Designing an antibody against a LytTR family regulator

The target is a LytTR family transcriptional regulator from Neolewinella, possibly a single domain of it. The site spans strands, loops and a little helix. All structures and binding effects here are computed, not measured.

Target: MAFQSGQLTITSDPRSPDPRRDRIYVHYKKRMTRIMTSEIRYVEANRAYCHLVTTDGREFTLSLSLGALERQLPQGNIIRIHRSYLANVLHIDGIGDKALRTGKKTLPLSRNCREELFRRIRVIGKG

Starting antibody Fv: VH: EVQLVESGGGLVQPGGSLRLSCAASGYTFSLHAINWVRQAPGKGLEWVGWINLRWKVDTYAADFKRRFTFSLDTSKSTAYLQMNSLRAEDTAVYYCAKAFDDNPDVENNEEVWGQGTLVTVSS VL: DIQMTQSPSSLSASVGDRVTITCSASQDVDDKVNWYQQKPGKAPKVLIYFADELESGVPSRFSGSGSGTDFTLTISSLQPEDFATYYCQQFDSHPETFGQGTKVEIK

Structure prediction before any mutation:
């Protein structure tokens, strides 16, 4: 007998938008502004400020530390690559020994961040 | 050689105003932030605020936000601190510093302080 | 505001002594702590940034350690030119804040 009615119970649909996972809201220019996580290219820290750059070239300067931002970001594709940088794995175009490329930008890649990065990507020919 | 030189300090009466200058040389002025820090006689260091020229943002410590204003003349590689409504407790040596940048690829990434300029607020 | 509490406020030591200065942050600041040396009548000079990275030209007898809330500056063998006041500073959150300072004096 097919088992269909009990197996038709709807669980979380991974294709459904989840506004707590696919977007963030930042305080910018006296209002809260939405940024889709897929649009984030990288984040650069300078002291207590972060500079968030999107794939379409928008820039957001946020008054919080990189660590504070990292803790508030949804789990996903935006990872620490250096003590002063986060990068979106979706937009990394090349990976070198001590740096990576995202679009036209080259970012430093620290040794201790390489393992987490390589867990997130598929490398052909490495077995 | 990276250098910062503060000037414009002096004696001023309570309620008065004074503008400090921070003349920078030896590096690309627009690529680095300037910290302003003060030190009252015999006391520790107190952060006044910070202006990041690359990102075009500034932040003041709360006590200074309404009375102090940062400005720049990039053609002269000079930062200014305008101080208004001065009080006796504003008496201090005022320093400007080229802040280090978290990005290791930025040219001249070391932190460098000026010698300071004394502001005395007294009746 | 993040408070940086230095200990001790002063100490006396002899040339050759190992000196340890601590700094506690009122909340987690990651590794975003610098250490400064200041001699009388002079501007502060950065010794260490990011808790443990020695500034160029600073003698290797200076070292820093820590992350989170607890940070240490160590001078492994005190020299005559090291008698000064030392400050920690956090730059993780605005306003950036300094410790109260530690004066190191000749015994």

H: and L: mark the binder's heavy and light chains, each numbered sequentially; unprefixed residues belong to the target. Initially, the heavy chain covers Glu44 through Tyr49, while the light chain also reaches Ser65, Arg71 and Arg83. Each round modifies the incumbent, the best design so far.

Round 1. The binder is modified through H:Trp55Gln + H:Asn103Lys + H:Pro104Ile, and its predicted affinity falls. In CDR-H2, H:Trp55 lies across Glu44, Ala45, Asn46 and Tyr49, whereas glutamine reaches only His51 and Thr61. H:Ile104 loses His82. The new salt bridge from H:Lys103 to Glu44 apparently cannot repay the lost packing.

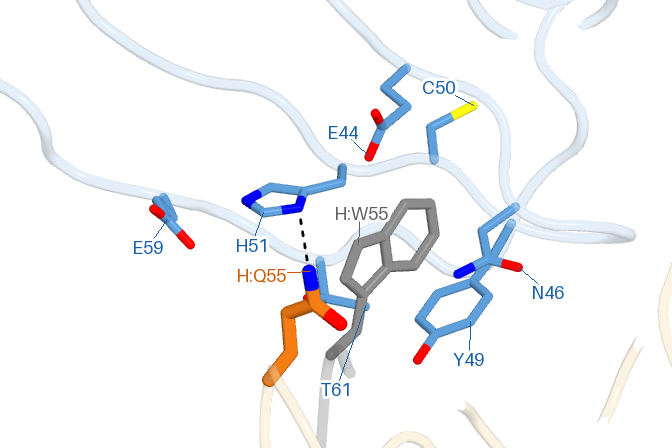
H:Trp55Gln near Tyr49, His51 and Thr61, with the old side chain gray, the new one orange and target residues blue. In every panel, a dashed line is a polar contact in that particular model; some don't hold up in repeat predictions, and the text doesn't count them.

Round 2. If the binder undergoes H:Asp58Tyr + L:Glu53Asn + L:Ser93Asp, its complex is expected to form about as readily. H:58 and L:93 are marginal to the interface either way. L:Asn53 gives up the salt bridge to Arg83, suggesting that this pairing is dispensable.

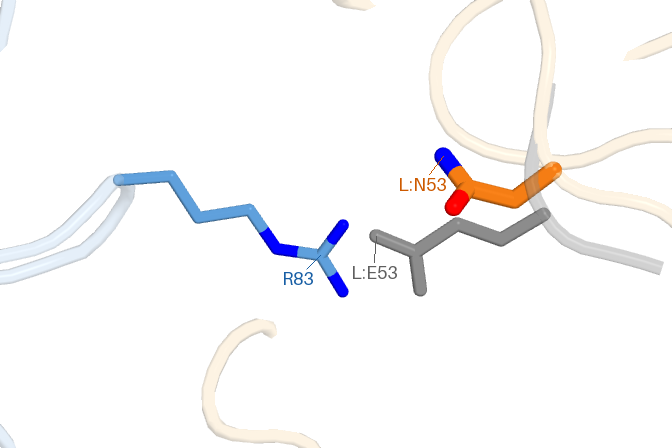
L:Glu53Asn beside Arg83.

Round 3. Following H:Asn103His + L:His94Leu, the binder is predicted to bind about as strongly as before. Histidine preserves the hydrogen bonds to Glu44 and Tyr85, and leucine takes over the packing against Ala48 and Tyr49.

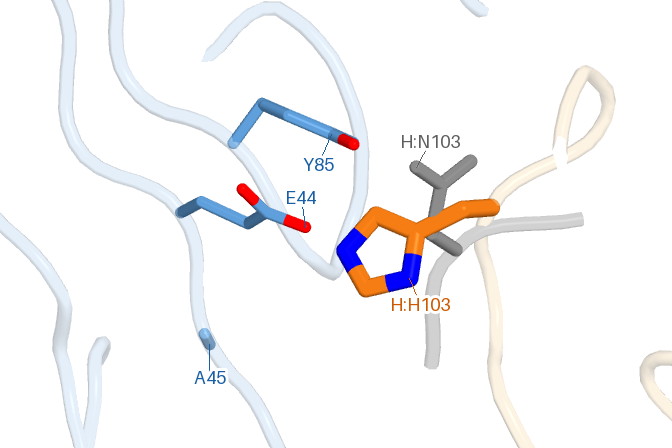
H:Asn103His with Glu44, Ala45 and Tyr85.

Round 4. With H:Asp102Asn, computed affinity holds steady. The similarly shaped amide in CDR-H3 still rests against Ala45 and Asn46 and keeps the hydrogen bonds to Arg47 and Ser84, so the negative charge seems unnecessary.

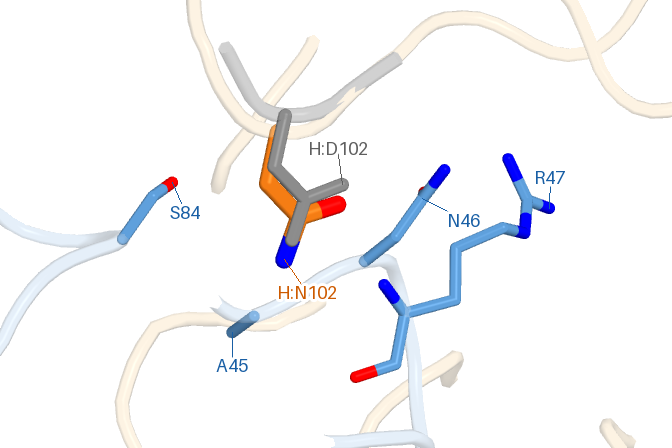
H:Asp102Asn among Ala45, Asn46, Arg47 and Ser84.

Round 5. If the binder undergoes H:Ala99Leu, the complex is predicted to form more readily. Both residues touch Arg47, but leucine plausibly covers more of its hydrocarbon stem. Nearby, H:Trp50 gains Asn46, H:Asp101 no longer crowds the like-charged Glu44, and H:Asp102 shifts to pair with Arg83. This design becomes the incumbent.

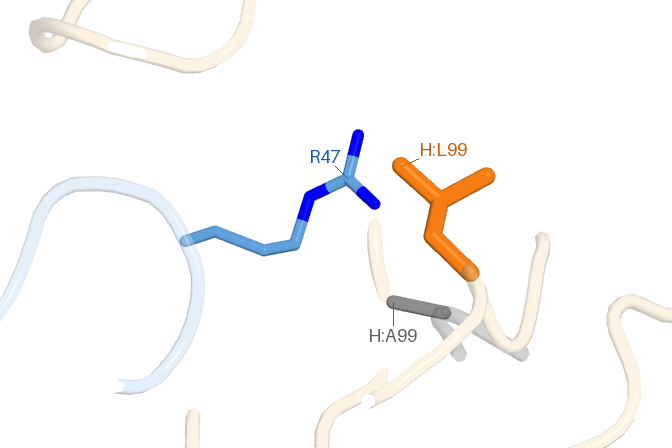
H:Ala99Leu against Arg47.

Round 6. Following H:Leu99Asp + H:Asp105Tyr + L:Phe50Leu, modelled binding is weaker. H:Asp99 replaces packing with a salt bridge to Arg47 and a hydrogen bond to Asn46, which may not offset the cost of shedding water. H:Tyr105 trades a salt bridge with target Lys105 for packing around Thr106 and Pro108, while L:Leu50 stays against Arg83. Any of these could contribute.

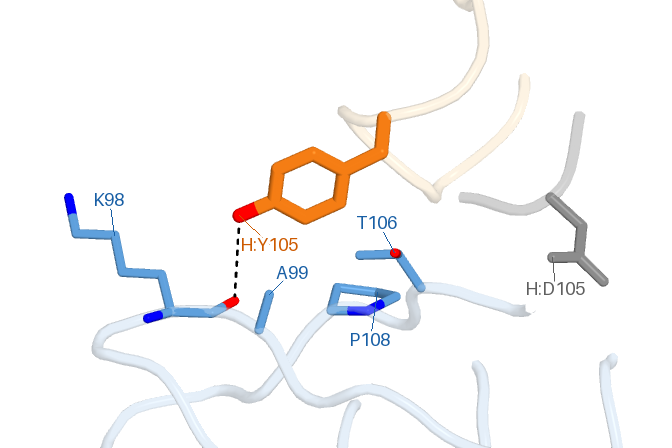
H:Asp105Tyr near Thr106 and Pro108, with the old binder overlaid on the new pose.

Round 7. The substitutions H:Val57Ile + H:Asp102Ile lower predicted affinity. H:Ile57 meets Tyr49 and Thr61 just as valine does. H:Ile102 abandons the Arg83 salt bridge and puts hydrocarbon against Asn46, Arg47 and Ser84, probably a poor match for these polar neighbors.

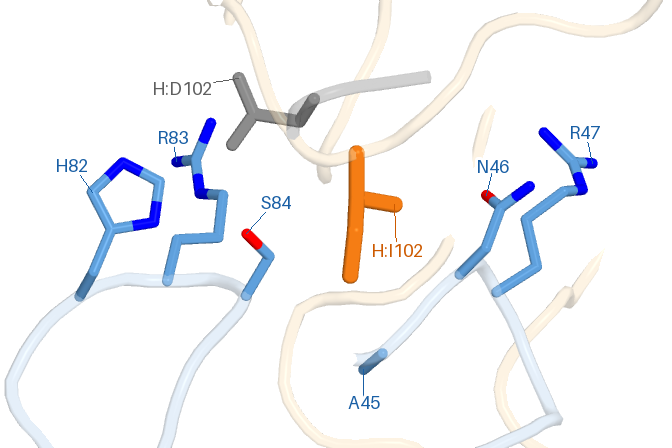
H:Asp102Ile near Asn46, Arg47, Arg83 and Ser84.

Round 8. If the binder takes H:Phe100Lys + H:Asp102Glu, the complex is expected to form less readily. H:100 keeps its backbone hydrogen bond to Arg47, but lysine brings positive charge to an arginine-bearing site. The longer H:Glu102 exchanges the Arg83 salt bridge for hydrogen bonds involving backbone. Its neighbors are disturbed too: H:Asn103 loses its bond to Glu44, and H:Pro104 leaves Pro108.

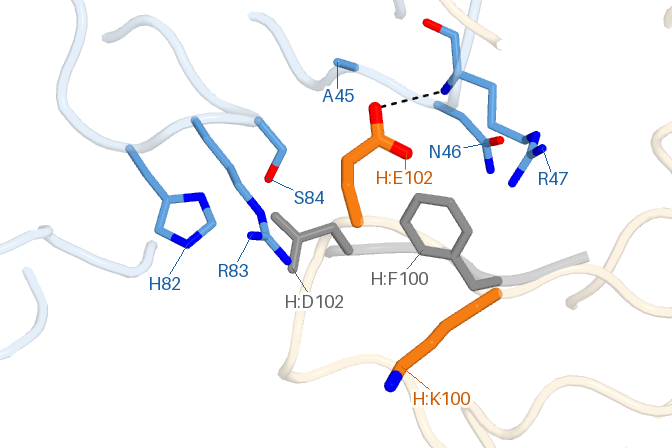
H:Asp102Glu and H:Phe100Lys near Asn46, Arg47 and Arg83.

Round 9. Following H:Asp105Pro + L:Asp92Tyr, the binder is predicted to bind more weakly. Proline forfeits the Lys105 salt bridge and may constrain CDR-H3, where H:Pro104 again leaves Pro108. In CDR-L3, tyrosine swaps a hydrogen bond with Ser65 for packing there and a bond to Arg71.

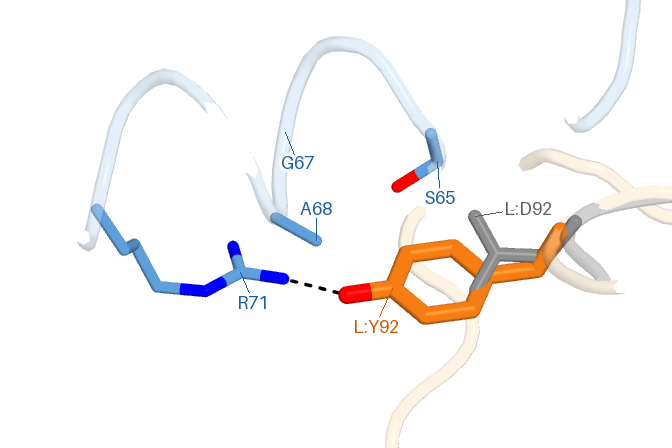
L:Asp92Tyr near Ser65 and Arg71.

Round 10. With L:Glu53Leu + L:Asp92Tyr + L:Glu96Arg, predicted affinity falls sharply. The complex cannot be modelled reliably, so the new contacts are unknown. The acids being replaced engage Arg83, Ser65 and Arg47, respectively. L:Glu96Arg is the likeliest cause, since it would turn attraction to Arg47 into repulsion.

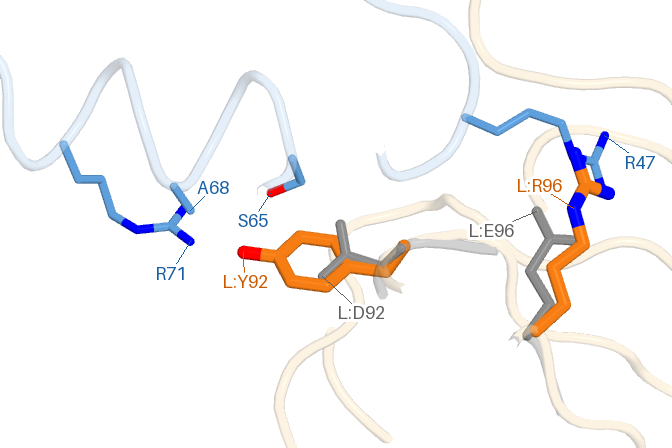
L:Asp92Tyr and L:Glu96Arg overlaid on the earlier pose, near Arg47, Ser65 and Arg71.

Round 11. If the binder undergoes H:Phe100Gln + L:Asp92Asn + L:His94Asn, the complex is predicted to form more readily. H:Gln100 retains the backbone bond to Arg47, and L:Asn92 only grazes Ser65. L:Asn94 exchanges packing on Ala48 and Tyr49 for a hydrogen bond to Ser63, while H:Asp101 and H:Asp102 gain contact with Asn46. These polar fits may help, though none is tested alone. All three substitutions are carried forward.

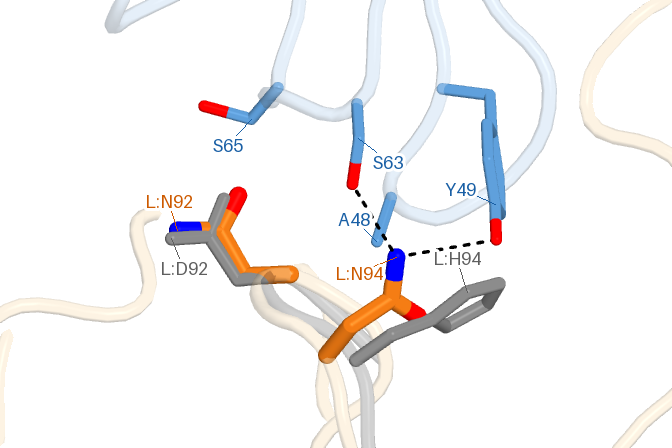
L:His94Asn and L:Asp92Asn near Ala48, Tyr49, Ser63 and Ser65.

Round 12. Following H:Leu99Phe + H:Asn103Gln + L:Phe50Tyr, modelled binding is about as strong as before. H:Phe99 still covers Arg47, and L:Tyr50 still covers Arg83. H:Gln103 stays against Glu44 and Tyr85 but hydrogen-bonds to the Ala45 backbone instead. The roles seem preserved, and the incumbent stays.

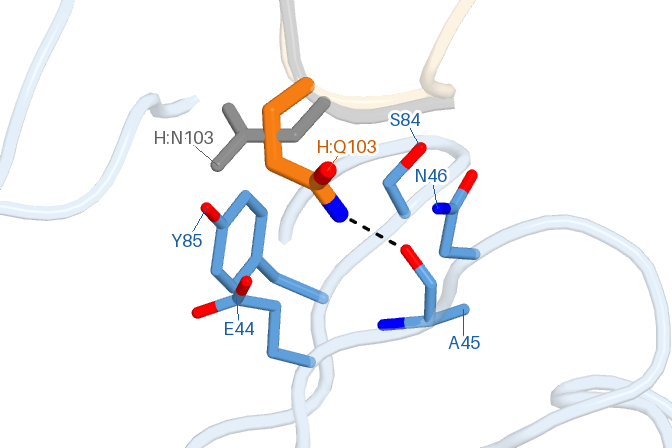
H:Asn103Gln with Glu44, Ala45 and Tyr85.

Round 13. The binder is modified through H:Trp50Tyr + H:Asp102Ser, and its predicted affinity rises. Tyrosine keeps an aromatic ring on Tyr49, adds packing on Arg47 and hydrogen-bonds to Asn46. The small serine fits against Glu44 and Tyr85, bonding to Asn46 and the Ala45 backbone. H:Gln100 redirects its backbone bond to Asn46. This network plausibly explains the gain, and the pair joins the incumbent.

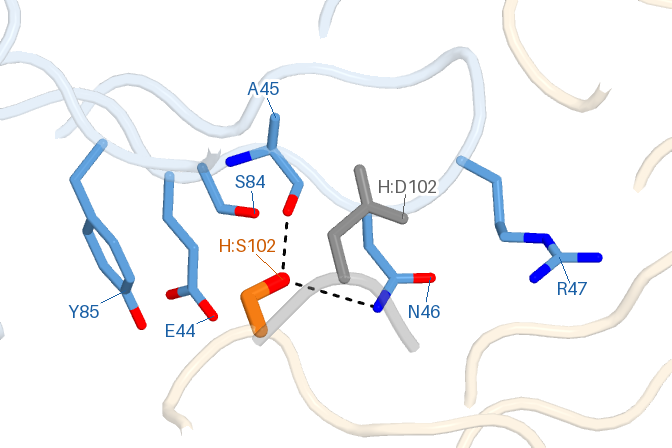
H:Asp102Ser among Glu44, Ala45, Asn46 and Tyr85.

Round 14. If the binder undergoes H:Tyr50Arg + H:Ser102Gly, the complex is expected to form less readily. Arginine still touches Tyr49 but sets positive charge beside Arg47, and glycine has no side chain to hydrogen-bond with. The binder shifts, and H:50, H:100 and H:102 all lose their bonds to Asn46.

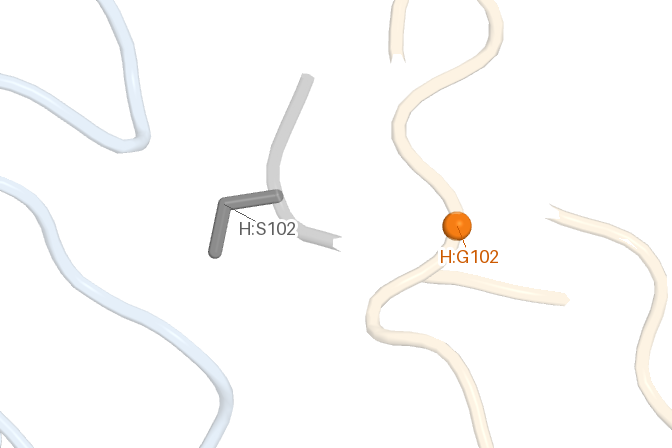
H:Ser102Gly with the old binder overlaid on the new pose and no target residue close enough to draw.

Round 15. Following H:Tyr50Gln + L:Asn34Arg, predicted binding is far weaker. Without the ring, H:50 merely brushes Arg47 and Tyr49 and loses its bond to Asn46. In CDR-L1, arginine replaces a slight, neutral contact with a like charge near Arg47. Lost packing and repulsion probably compound each other.

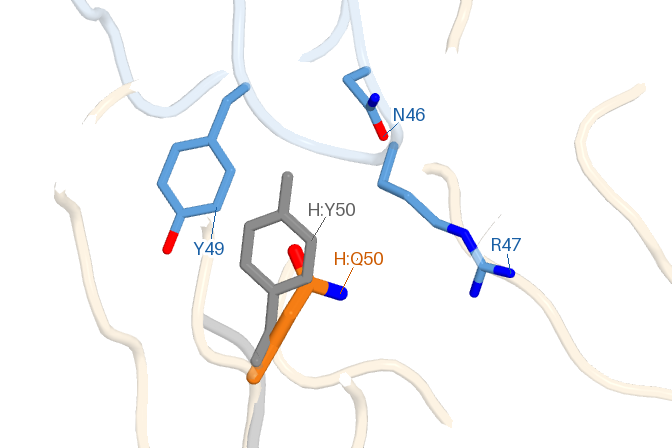
H:Tyr50Gln near Asn46, Arg47 and Tyr49.

The best design overall comes from round 13 and carries H:Trp50Tyr + H:Ala99Leu + H:Phe100Gln + H:Asp102Ser + L:Asp92Asn + L:His94Asn. It is predicted to bind far better than the starting antibody, with a confidently modelled interface.

Final design: VH: EVQLVESGGGLVQPGGSLRLSCAASGYTFSLHAINWVRQAPGKGLEWVGYINLRWKVDTYAADFKRRFTFSLDTSKSTAYLQMNSLRAEDTAVYYCAKLQDSNPDVENNEEVWGQGTLVTVSS VL: DIQMTQSPSSLSASVGDRVTITCSASQDVDDKVNWYQQKPGKAPKVLIYFADELESGVPSRFSGSGSGTDFTLTISSLQPEDFATYYCQQFNSNPETFGQGTKVEIK

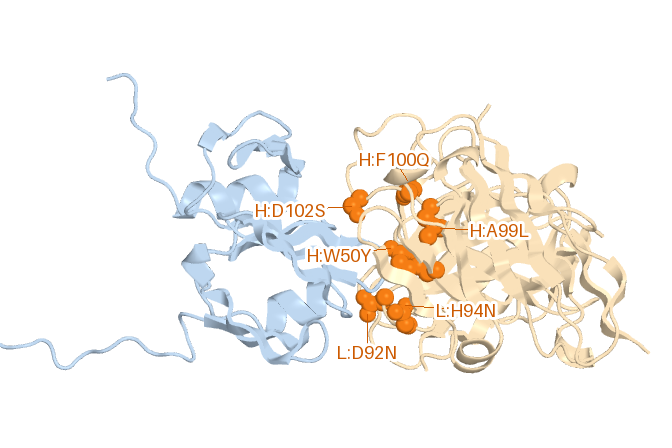
The final complex, with the target pale blue, the binder pale orange and side chains that differ from the start as orange spheres.

The predictions favor a binder built around the target's Glu44 to Tyr49 stretch. Arg47 suits a sizeable hydrophobic residue at H:99, the only gain traced to a single substitution, alongside the acid L:Glu96. Tyr49 and its neighbors suit aromatic rings at H:50 and H:55, with H:Tyr50 also reaching Asn46. A small polar side chain fits best at H:102, and neutral polar ones suit H:103 beside Glu44 and Tyr85. H:Arg54 pairs with Glu44 throughout the retained designs' start and finish, though it is never varied.

The predictions disfavor positive charge near Arg47, loss of those aromatic rings, and a larger side chain or glycine at H:102. Tyrosine at L:92 and replacements of H:Asp105 also appear only in poorer designs. These cautions all rest on combined substitutions, so each remains an inference.